# Shaping a minibinder against a Bifidobacterium MFS transporter

The starting design is a 70-residue minibinder that lays a strand along a sheet edge of its target, an MFS transporter from Bifidobacterium (the sequence here may be just one domain). The structures and binding effects that follow are all computed, not measured, and may be mistaken.

Target sequence: MPPSIAQPRPMRRADREVTPPEEIEEILRDCDDVCVAYQDAQGLTIVPVNFAYVADFTQRPHRLRLFAHSALEGRKIDAIRTAANALPVAFEMDCDARIHTGRTPCATTTEFRSLIGTGTASLVEDDEEKIAALRLLLEQCAGMPDAPLLPRQVSKVAVWRIDSTEFTAKRHPAPPIRCE

Starting binder: MRLLYSSKATLLLPRVDAREIVRGARRLYRRILELAKVDPDRPLRVVVDVEVRPAPRGVRVRIRVRLYEA

Predicted starting complex, target first:
């Protein structure tokens, strides 16, 4: 088996999969968790995390930053450090899943919206950015905007982010109505 | 209008409170500027959306801030 080609699958044309920023933003708004896939010395793994986001549509390609926090040590933190603070990752989030039963069990489908992409995971090393990201995470995930963040508390958590310029939105609509 | 930046926040409140919602929107706006490193002198149109839903001990308020080209 030849070595795998380490290139992402290109989009066929720029106008395909070009989703308006508003549609991307609606998915980010409605999702609370993101699944992040990465590979390390122990193999391939996937971790679900709560996230905060800032989407940046000022240029093409569009840029997405996802922030998460964790303990100072652990498998994913080790993976990021081993990758020189630039761990390749894939991520997926979905929302609004609805099941549509068909006439047979095999005709059952699921309507949902999803955002799938690839990017780079890194530890947030700048103290001002780390504090800003923690504030955002508290606001987005816990609803605690005024919780004090003392330097001792900040030093006890890791903050990491995913930077992405390759992501696509998908909508799996309800199946068409069949006569009979 | 061209959408430039967006983010969201959640508040858990014992009841609907307009002052807390406005405070939440302003905090979120500042976080976007900080984290996206937005030029503070760049003219922007700010759109704030608020969704309120029941929660066991009050209300859950979702705030969305979208920044558009002025």
């Amino acid at each position: 088996m030849p070595p795998s080609i380490a290139q992402p699958r290109p989009m066929r044309r720029a106008d395909r999969e070009v989703t308006p920023p508003e549609e991307i933003e609606e998915i980010l708004r409605d999702c609370d968790d993101v699944c992040v896939a990465y590979q390390d010395a122990q193999g391939l793994t996937i971790v679900p995390v709560n996230f905060a986001y800032v989407a940046d549509f000022t240029q093409r390609p569009h840029r997405l930053r996802l922030f998460a926090h964790s303990a100072l040590e652990g498998r994913k933190i080790d993976a990021i450090r081993t990758a020189a603070n630039a761990l390749p990752v894939a991520f997926e989030m979905d929302c609004d899943a609805r099941i549509h039963t068909g006439r047979t069990p095999c005709a059952t489908t699921t309507e949902f919206r999803s955002l799938i992409g690839t990017g780079t995971a890194s530890l947030v090393e700048d103290d001002e950015e780390k504090i800003a990201a923690l504030r955002l995470l508290l606001e987005q995930c816990a609803g605690m905007p005024d919780a004090p963040l003392l330097p001792r508390q900040v030093s006890k958590v890791a903050v990491w982010r995913i930077d992405s310029t390759e992501f696509t939105a998908k909508r799996h609509p309800a199946p068409p109505i069949r006569c009979e | 209008m061209r959408l430039l930046y967006s983010s969201k926040a959640t508040l858990l409140l014992p009841r609907v409170d307009a002052r807390e919602i406005v405070r939440g929107a302003r905090r979120l706006y500042r976080r976007i500027l900080e984290l996206a490193k937005v030029d503070p002198d760049r003219p922007l149109r700010v759109v704030v959306d608020v969704e309120v839903r029941p929660a066991p001990r009050g209300v859950r308020v979702r705030i969305r801030v979208r920044l558009y080209e002025a």

The binder's first strand pairs with the target's backbone at A55 and F57, then continues past target E139 and Q140. The binder's helix runs from the loop carrying target P145 and D146 to a nonpolar patch around target V54, F67 and L136. Its third strand presents a row of arginines to a largely acidic target helix bearing E22, E25 and R29.

Each mutant carries one swap and is compared with the baseline, the best design up to that point.

## Where the strands and helix meet the target

S6R, in the binder's first strand, is predicted to be damaging. The original serine rests against target E25 while its backbone pairs with target A55. An arginine might seem a natural partner for that glutamate, but the mutant has no reliable docked position. A long side chain probably cannot fit where the two chains come this close.

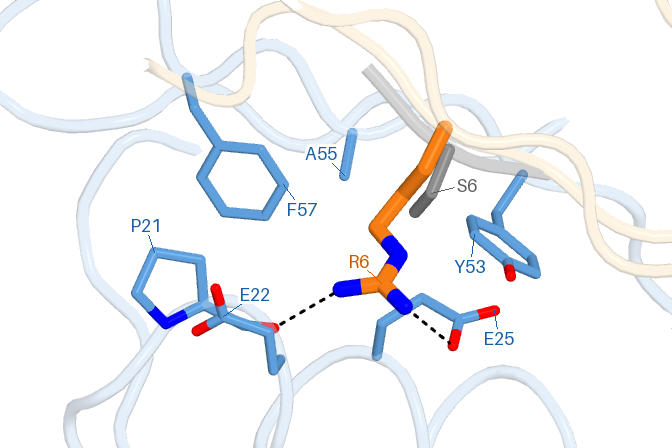
Binder S6R near target E25, Y53, A55 and F57, with the old side chain in gray, the new one in orange and target residues in blue. Here and below, any dashes link polar atoms that lie close in one sampled model; the description keeps to bonds found in a majority of the models.

L35E, in the binder's helix, is also predicted to be damaging. The leucine nestles among target V54, F67, A132, A133 and L136. With glutamate there, the modelled binding mode becomes uncertain. The likely cost is burying a charge, since a carboxylate gives up its water and gets little back from nonpolar neighbors.

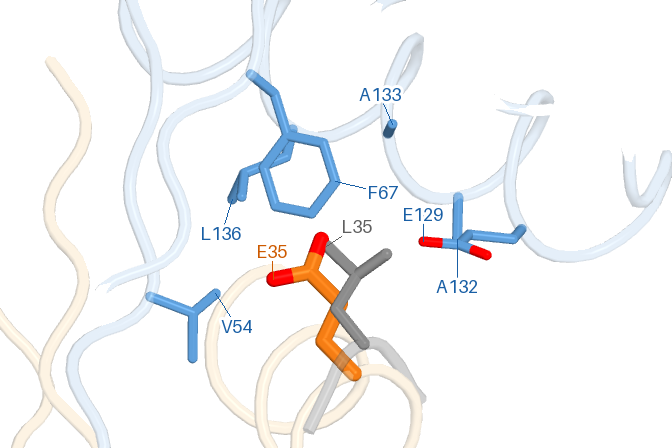
Binder L35E, overlaid on the baseline's pose, with target V54, F67, A132, A133 and L136.

On the third strand, R66F is predicted to be tolerated, with no real change. Phenylalanine gives up the arginine's salt bridge to target E22 but still leans on target E25, and binder S6 picks up a hydrogen bond to E25. That salt bridge seems dispensable in this setting. The starting design remains the baseline.

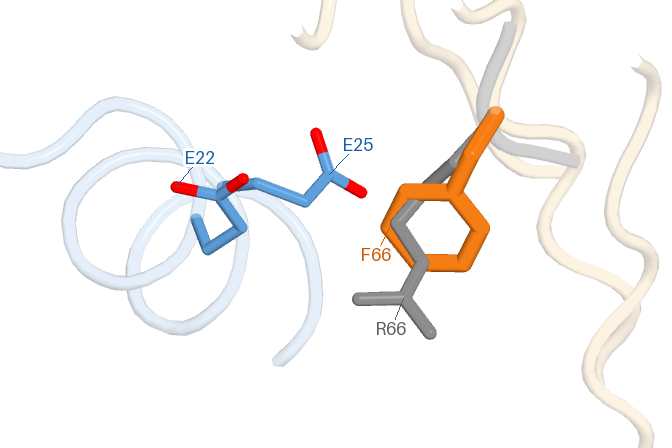
Binder R66F beside target E22 and E25.

The swap L35I is predicted to be tolerated. Isoleucine loses touch with target A133 but holds on to V54, F67, A132 and L136, as well as the backbone hydrogen bond to target R65. The patch appears to accept either branching pattern in a nonpolar side chain of this size. With nothing gained, leucine stays.

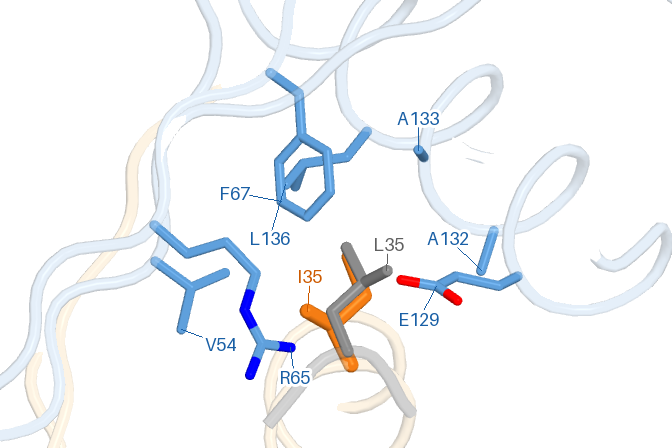
Binder L35I among target V54, R65, F67, A132, A133 and L136.

## The face of the binder's sheet

S6A is predicted to be strongly advantageous. Alanine makes the same contacts as serine, lying against target E25 and pairing with the backbone of A55. The visible change is nearby, where binder R66 adds salt bridges to target E25 and E26 and a hydrogen bond to the backbone of E22.

Together with S6R, this suggests a tight spot best filled by a small nonpolar group, with no hydroxyl to strip of water. S6A becomes the baseline.

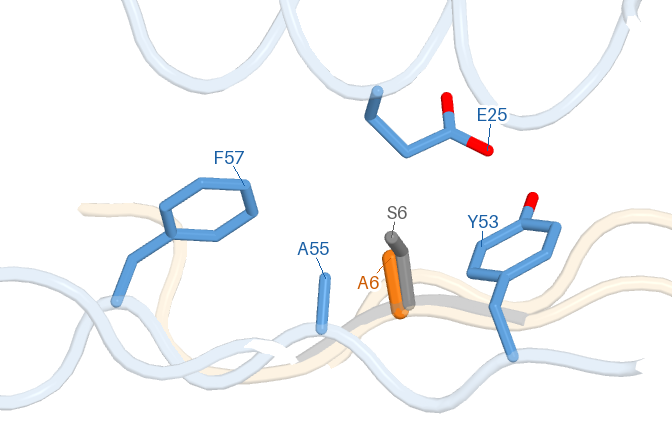
Binder S6A with target E25, Y53, A55 and F57.

Added to that, R64T is predicted to be highly advantageous. The third-strand arginine forms a salt bridge with target E25, but it also sits close to the positive charge of target R29. Threonine gives up the bridge and simply rests against R29.

Less crowding of positive charges may explain the gain, although binder R66 now comes near R29 itself. Threonine's branched side chain also generally suits a strand. The baseline is now S6A/R64T.

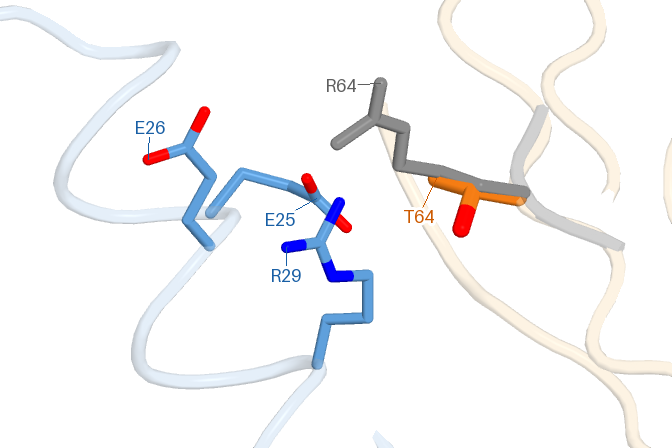
Binder R64T facing target E25, E26 and R29.

For S7N, in the first strand, the swap is predicted to be severely damaging. In the baseline, this serine hydrogen-bonds to the backbone of target Y53 and to Q140, and fits against V54. Asparagine loses these interactions and only grazes target Y53 and L136. Although both residues are polar, the larger amide probably cannot reproduce the geometry of the short hydroxyl. A new salt bridge from binder D49 to target R29 does not make up for it.

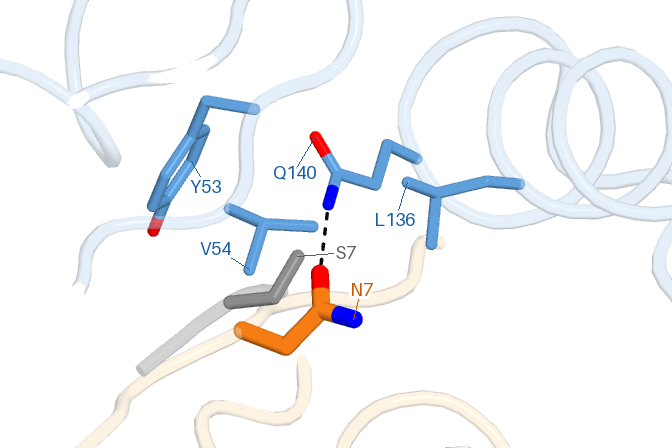
Binder S7N with target Y53, V54, L136 and Q140.

## The helix beside the target's 138–146 loop

L28Y, midway along the binder's helix, is predicted to be tolerated. The leucine has only glancing contact with target L136 and E139, while tyrosine reaches target Q140. Binder K8 loses its own contact with Q140, and binder T10 shifts its backbone pairing from E139 to Q140. This looks like an even exchange, and the swap is not kept.

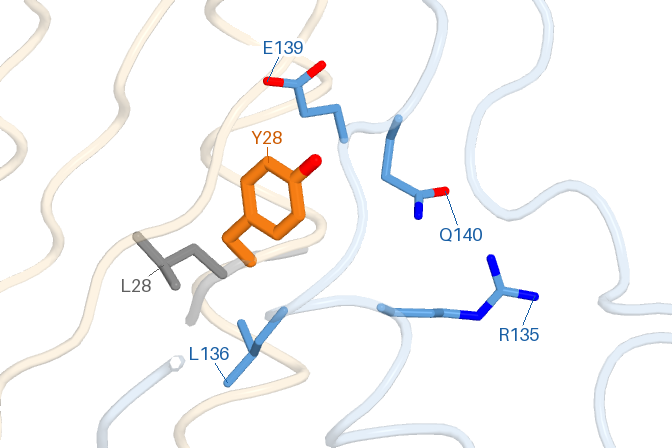
Binder L28Y near target R135, L136, E139 and Q140.

Next comes R23K, which is predicted to be tolerated and leaves the baseline as it is. The arginine forms a salt bridge with target D146, whereas lysine finds no lasting partner. Binder R27 loses its bridge to D146 as well. These charge pairs seem to add little, perhaps because water competes well for exposed charges.

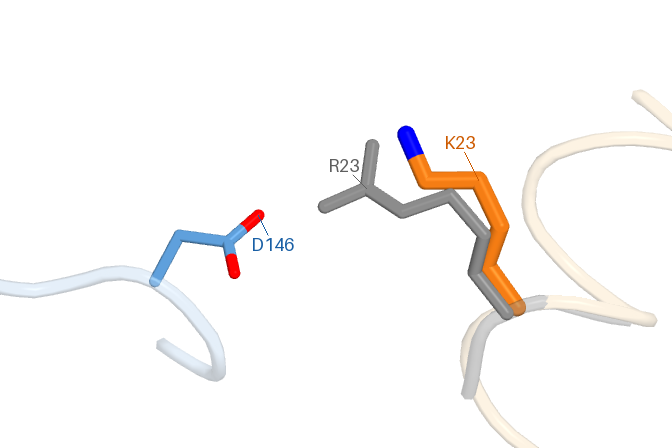
Binder R23K and target D146.

One helical turn along, R27S is predicted to be advantageous. The arginine bridges to target E139 and D146 and lies against P145. Serine replaces all that with a hydrogen bond to D146, and binder R30 gains a salt bridge to the same aspartate. A shorter side chain may let the loop settle against the helix while a neighbor supplies the charge. The swap is carried forward, giving S6A/R27S/R64T.

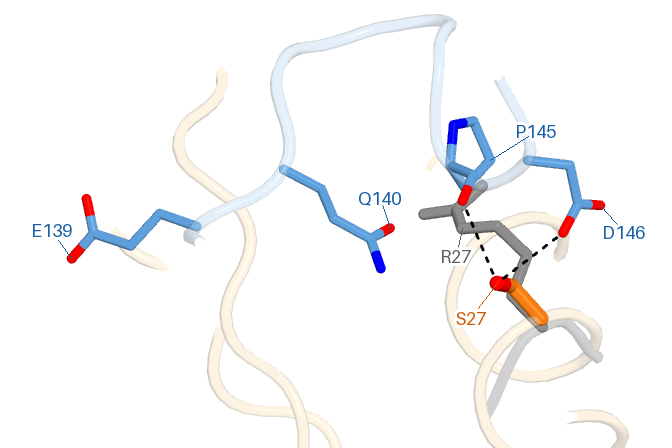
Binder R27S with target E139, Q140, P145 and D146.

## Along the length of the helix

L35W is predicted to be very damaging. In this baseline the leucine contacts target V54, F67, E129, A132 and L136. Tryptophan touches only V54 and R65, and binder R31 and E34 both lose contact with target A132. The ring is probably too big for the patch and props the helix away. Set beside L35E and L35I, it suggests that size matters here as well as nonpolar character.

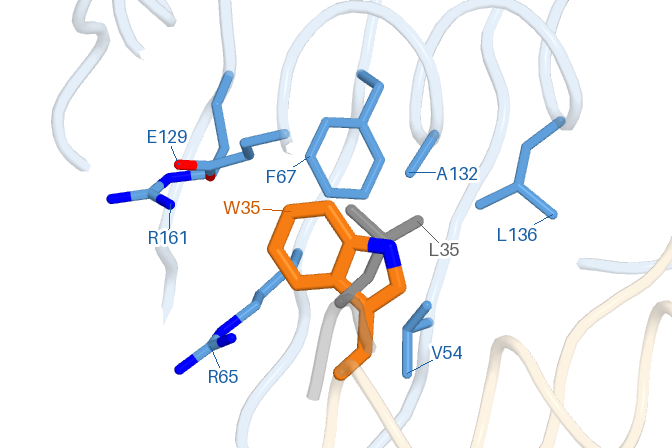
Binder L35W with target V54, R65, F67, A132 and L136.

The charge reversal E20K is predicted to be tolerated, with no benefit to carry forward. Glutamate sits against target G143, and lysine touches both G143 and A142. Neither forms a salt bridge with this uncharged stretch of loop, which may be why the sign of the charge matters so little.

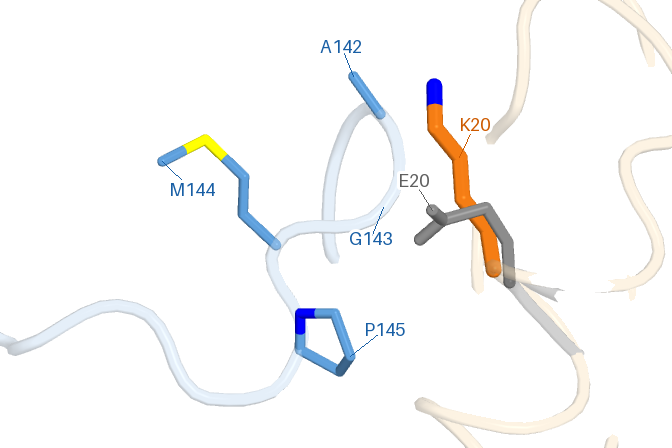
Binder E20K beside target A142, G143, M144 and P145.

With R31L, the change is predicted to be heavily damaging. The arginine lies along target A132, R135 and L136 and forms a salt bridge with D146, despite the nearby positive charge of R135. Leucine instead contacts target F67, A132 and A133, and the binder shifts position. Binder L35 loses F67, and binder R30 loses D146.

Arginine seems to do two jobs here, offering a nonpolar stem and a charged tip. Leucine can only do the first, and may compete with L35 for the same patch.

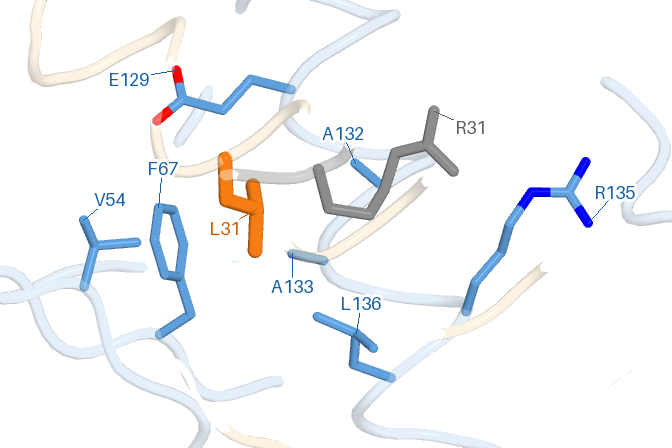
Binder R31L among target F67, A132, A133, R135 and L136.

G24Y is predicted to be damaging. The glycine only brushes target P145, while tyrosine lies against that proline and hydrogen-bonds to the backbone of target G143. Those contacts look attractive, but the salt bridge between binder R30 and target D146 disappears, and binder R66 no longer rests on target E22. Filling this space may disturb the fit elsewhere.

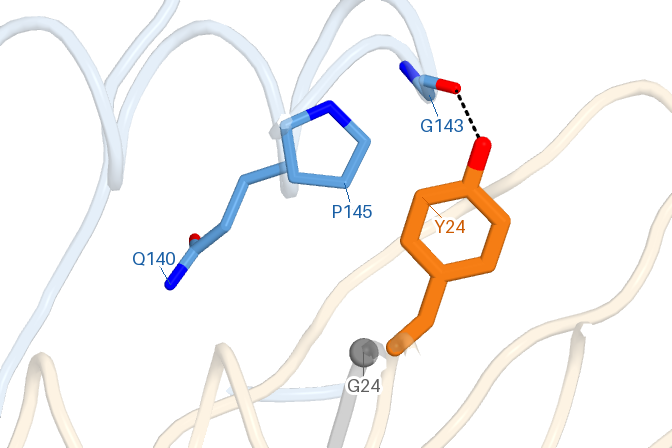
Binder G24Y near target Q140, G143 and P145.

## The first strand and the binder's loops

L3Q, in the loop leading into the first strand, is predicted to be damaging. Like leucine, glutamine touches target P21, E22 and F57, and it adds a hydrogen bond to the backbone of E22. Binder R66, however, loses its own bond to that backbone. A proline and a phenylalanine make a largely nonpolar surface, which probably suits leucine better than an amide.

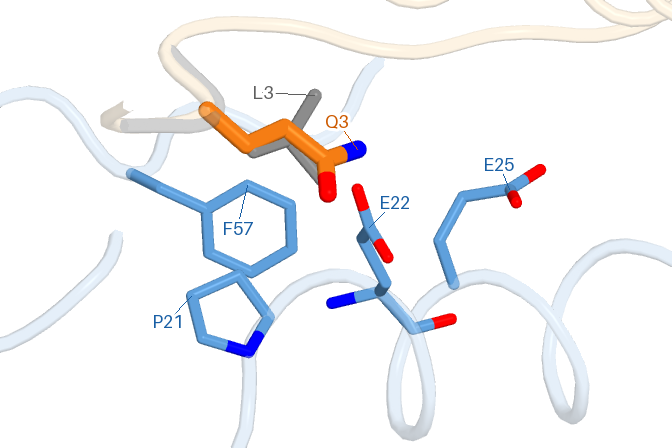
Binder L3Q with target P21, E22, E25 and F57.

Trimming the first strand's lysine with K8A is predicted to be damaging. Lysine stretches along target R29 and Y53, hydrogen-bonds to the backbone of target R29 and C31, and forms a salt bridge with target D32. Alanine keeps only the Y53 contact. The lysine's amine appears to have a well-defined site among backbone oxygens and a carboxylate, which a methyl group cannot reach.

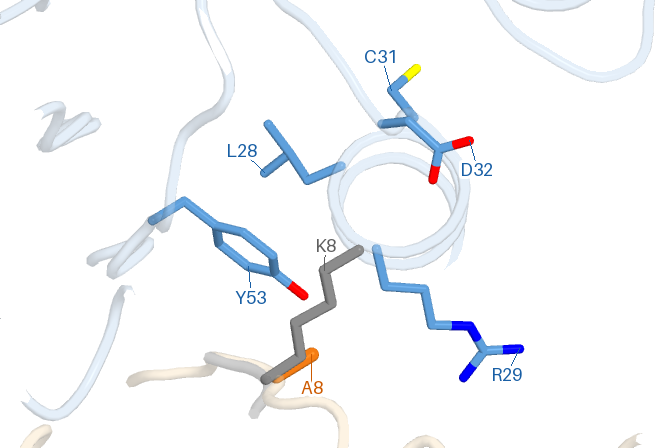
Binder K8A with target L28, R29, C31, D32 and Y53.

At the binder's C-terminus, A70P is predicted to be tolerated. Neither alanine nor proline makes a persistent contact with the target, so restricting the backbone here probably has little bearing on the interface. The baseline keeps its alanine.

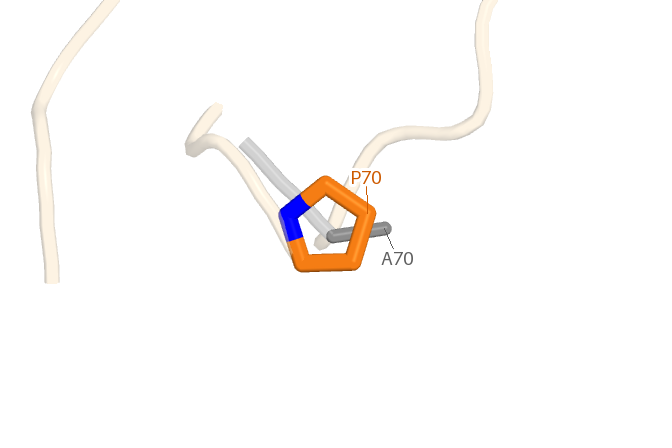
Binder A70P, with no target residue close enough to be drawn.

R42Y, in a binder loop, is predicted to be tolerated too. The arginine merely skims target T58, and tyrosine has no consistent contact at all. The position seems too peripheral for either charge or an aromatic ring to count, and the swap is left out.

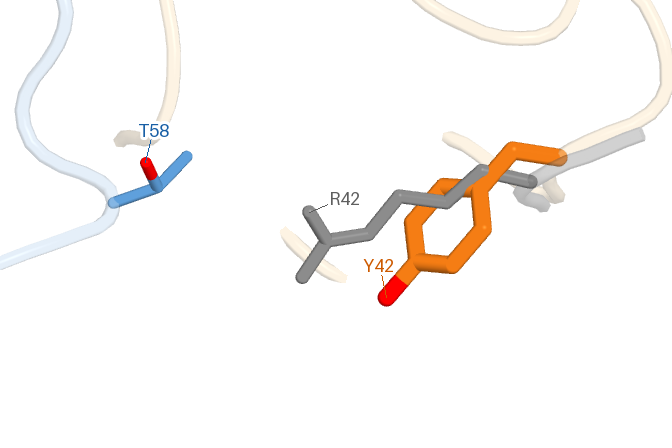
Binder R42Y near target T58.

## What this target asks of a binder

The best design overall is S6A/R27S/R64T. It is predicted to be a large improvement on the start, and its interface is modelled with confidence.

Final binder: MRLLYASKATLLLPRVDAREIVRGARSLYRRILELAKVDPDRPLRVVVDVEVRPAPRGVRVRITVRLYEA

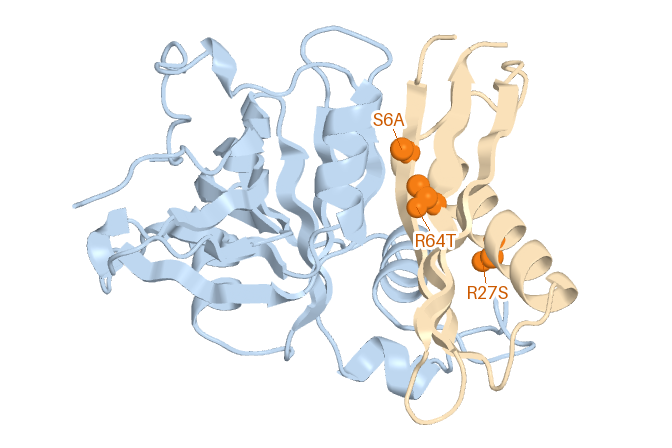
The final complex, with the target in pale blue, the binder in pale orange and the side chains that differ from the start as orange spheres.

The predictions favor a binder strand that pairs closely with the target's backbone at A55 and F57. On that strand they favor a small nonpolar residue at position 6, serine at 7, and a lysine at 8 that reaches target D32 and the neighboring backbone. Just before it, leucine at 3 suits the surface of target P21 and F57.

On the binder's helix, they favor leucine or isoleucine at 35 for the patch around target V54, F67 and L136, and arginine at 31 to span from the edge of that patch to D146. Facing the target's P145 and D146, small residues fare better: glycine at 24 and serine at 27. On the third strand, short, neutral threonine at 64 is preferred opposite target R29. Binder positions 20, 23, 28, 42, 66 and 70 each accept the one alternative tried.

The predictions argue against larger side chains at binder positions 6, 7 and 24, a negative charge or a bulky ring at 35, a polar amide at 3, and removing the long basic side chains at 8 and 31. They also give no reason to collect salt bridges for their own sake. All of the retained swaps shorten a side chain, and those at 27 and 64 give up their own salt bridges in doing so.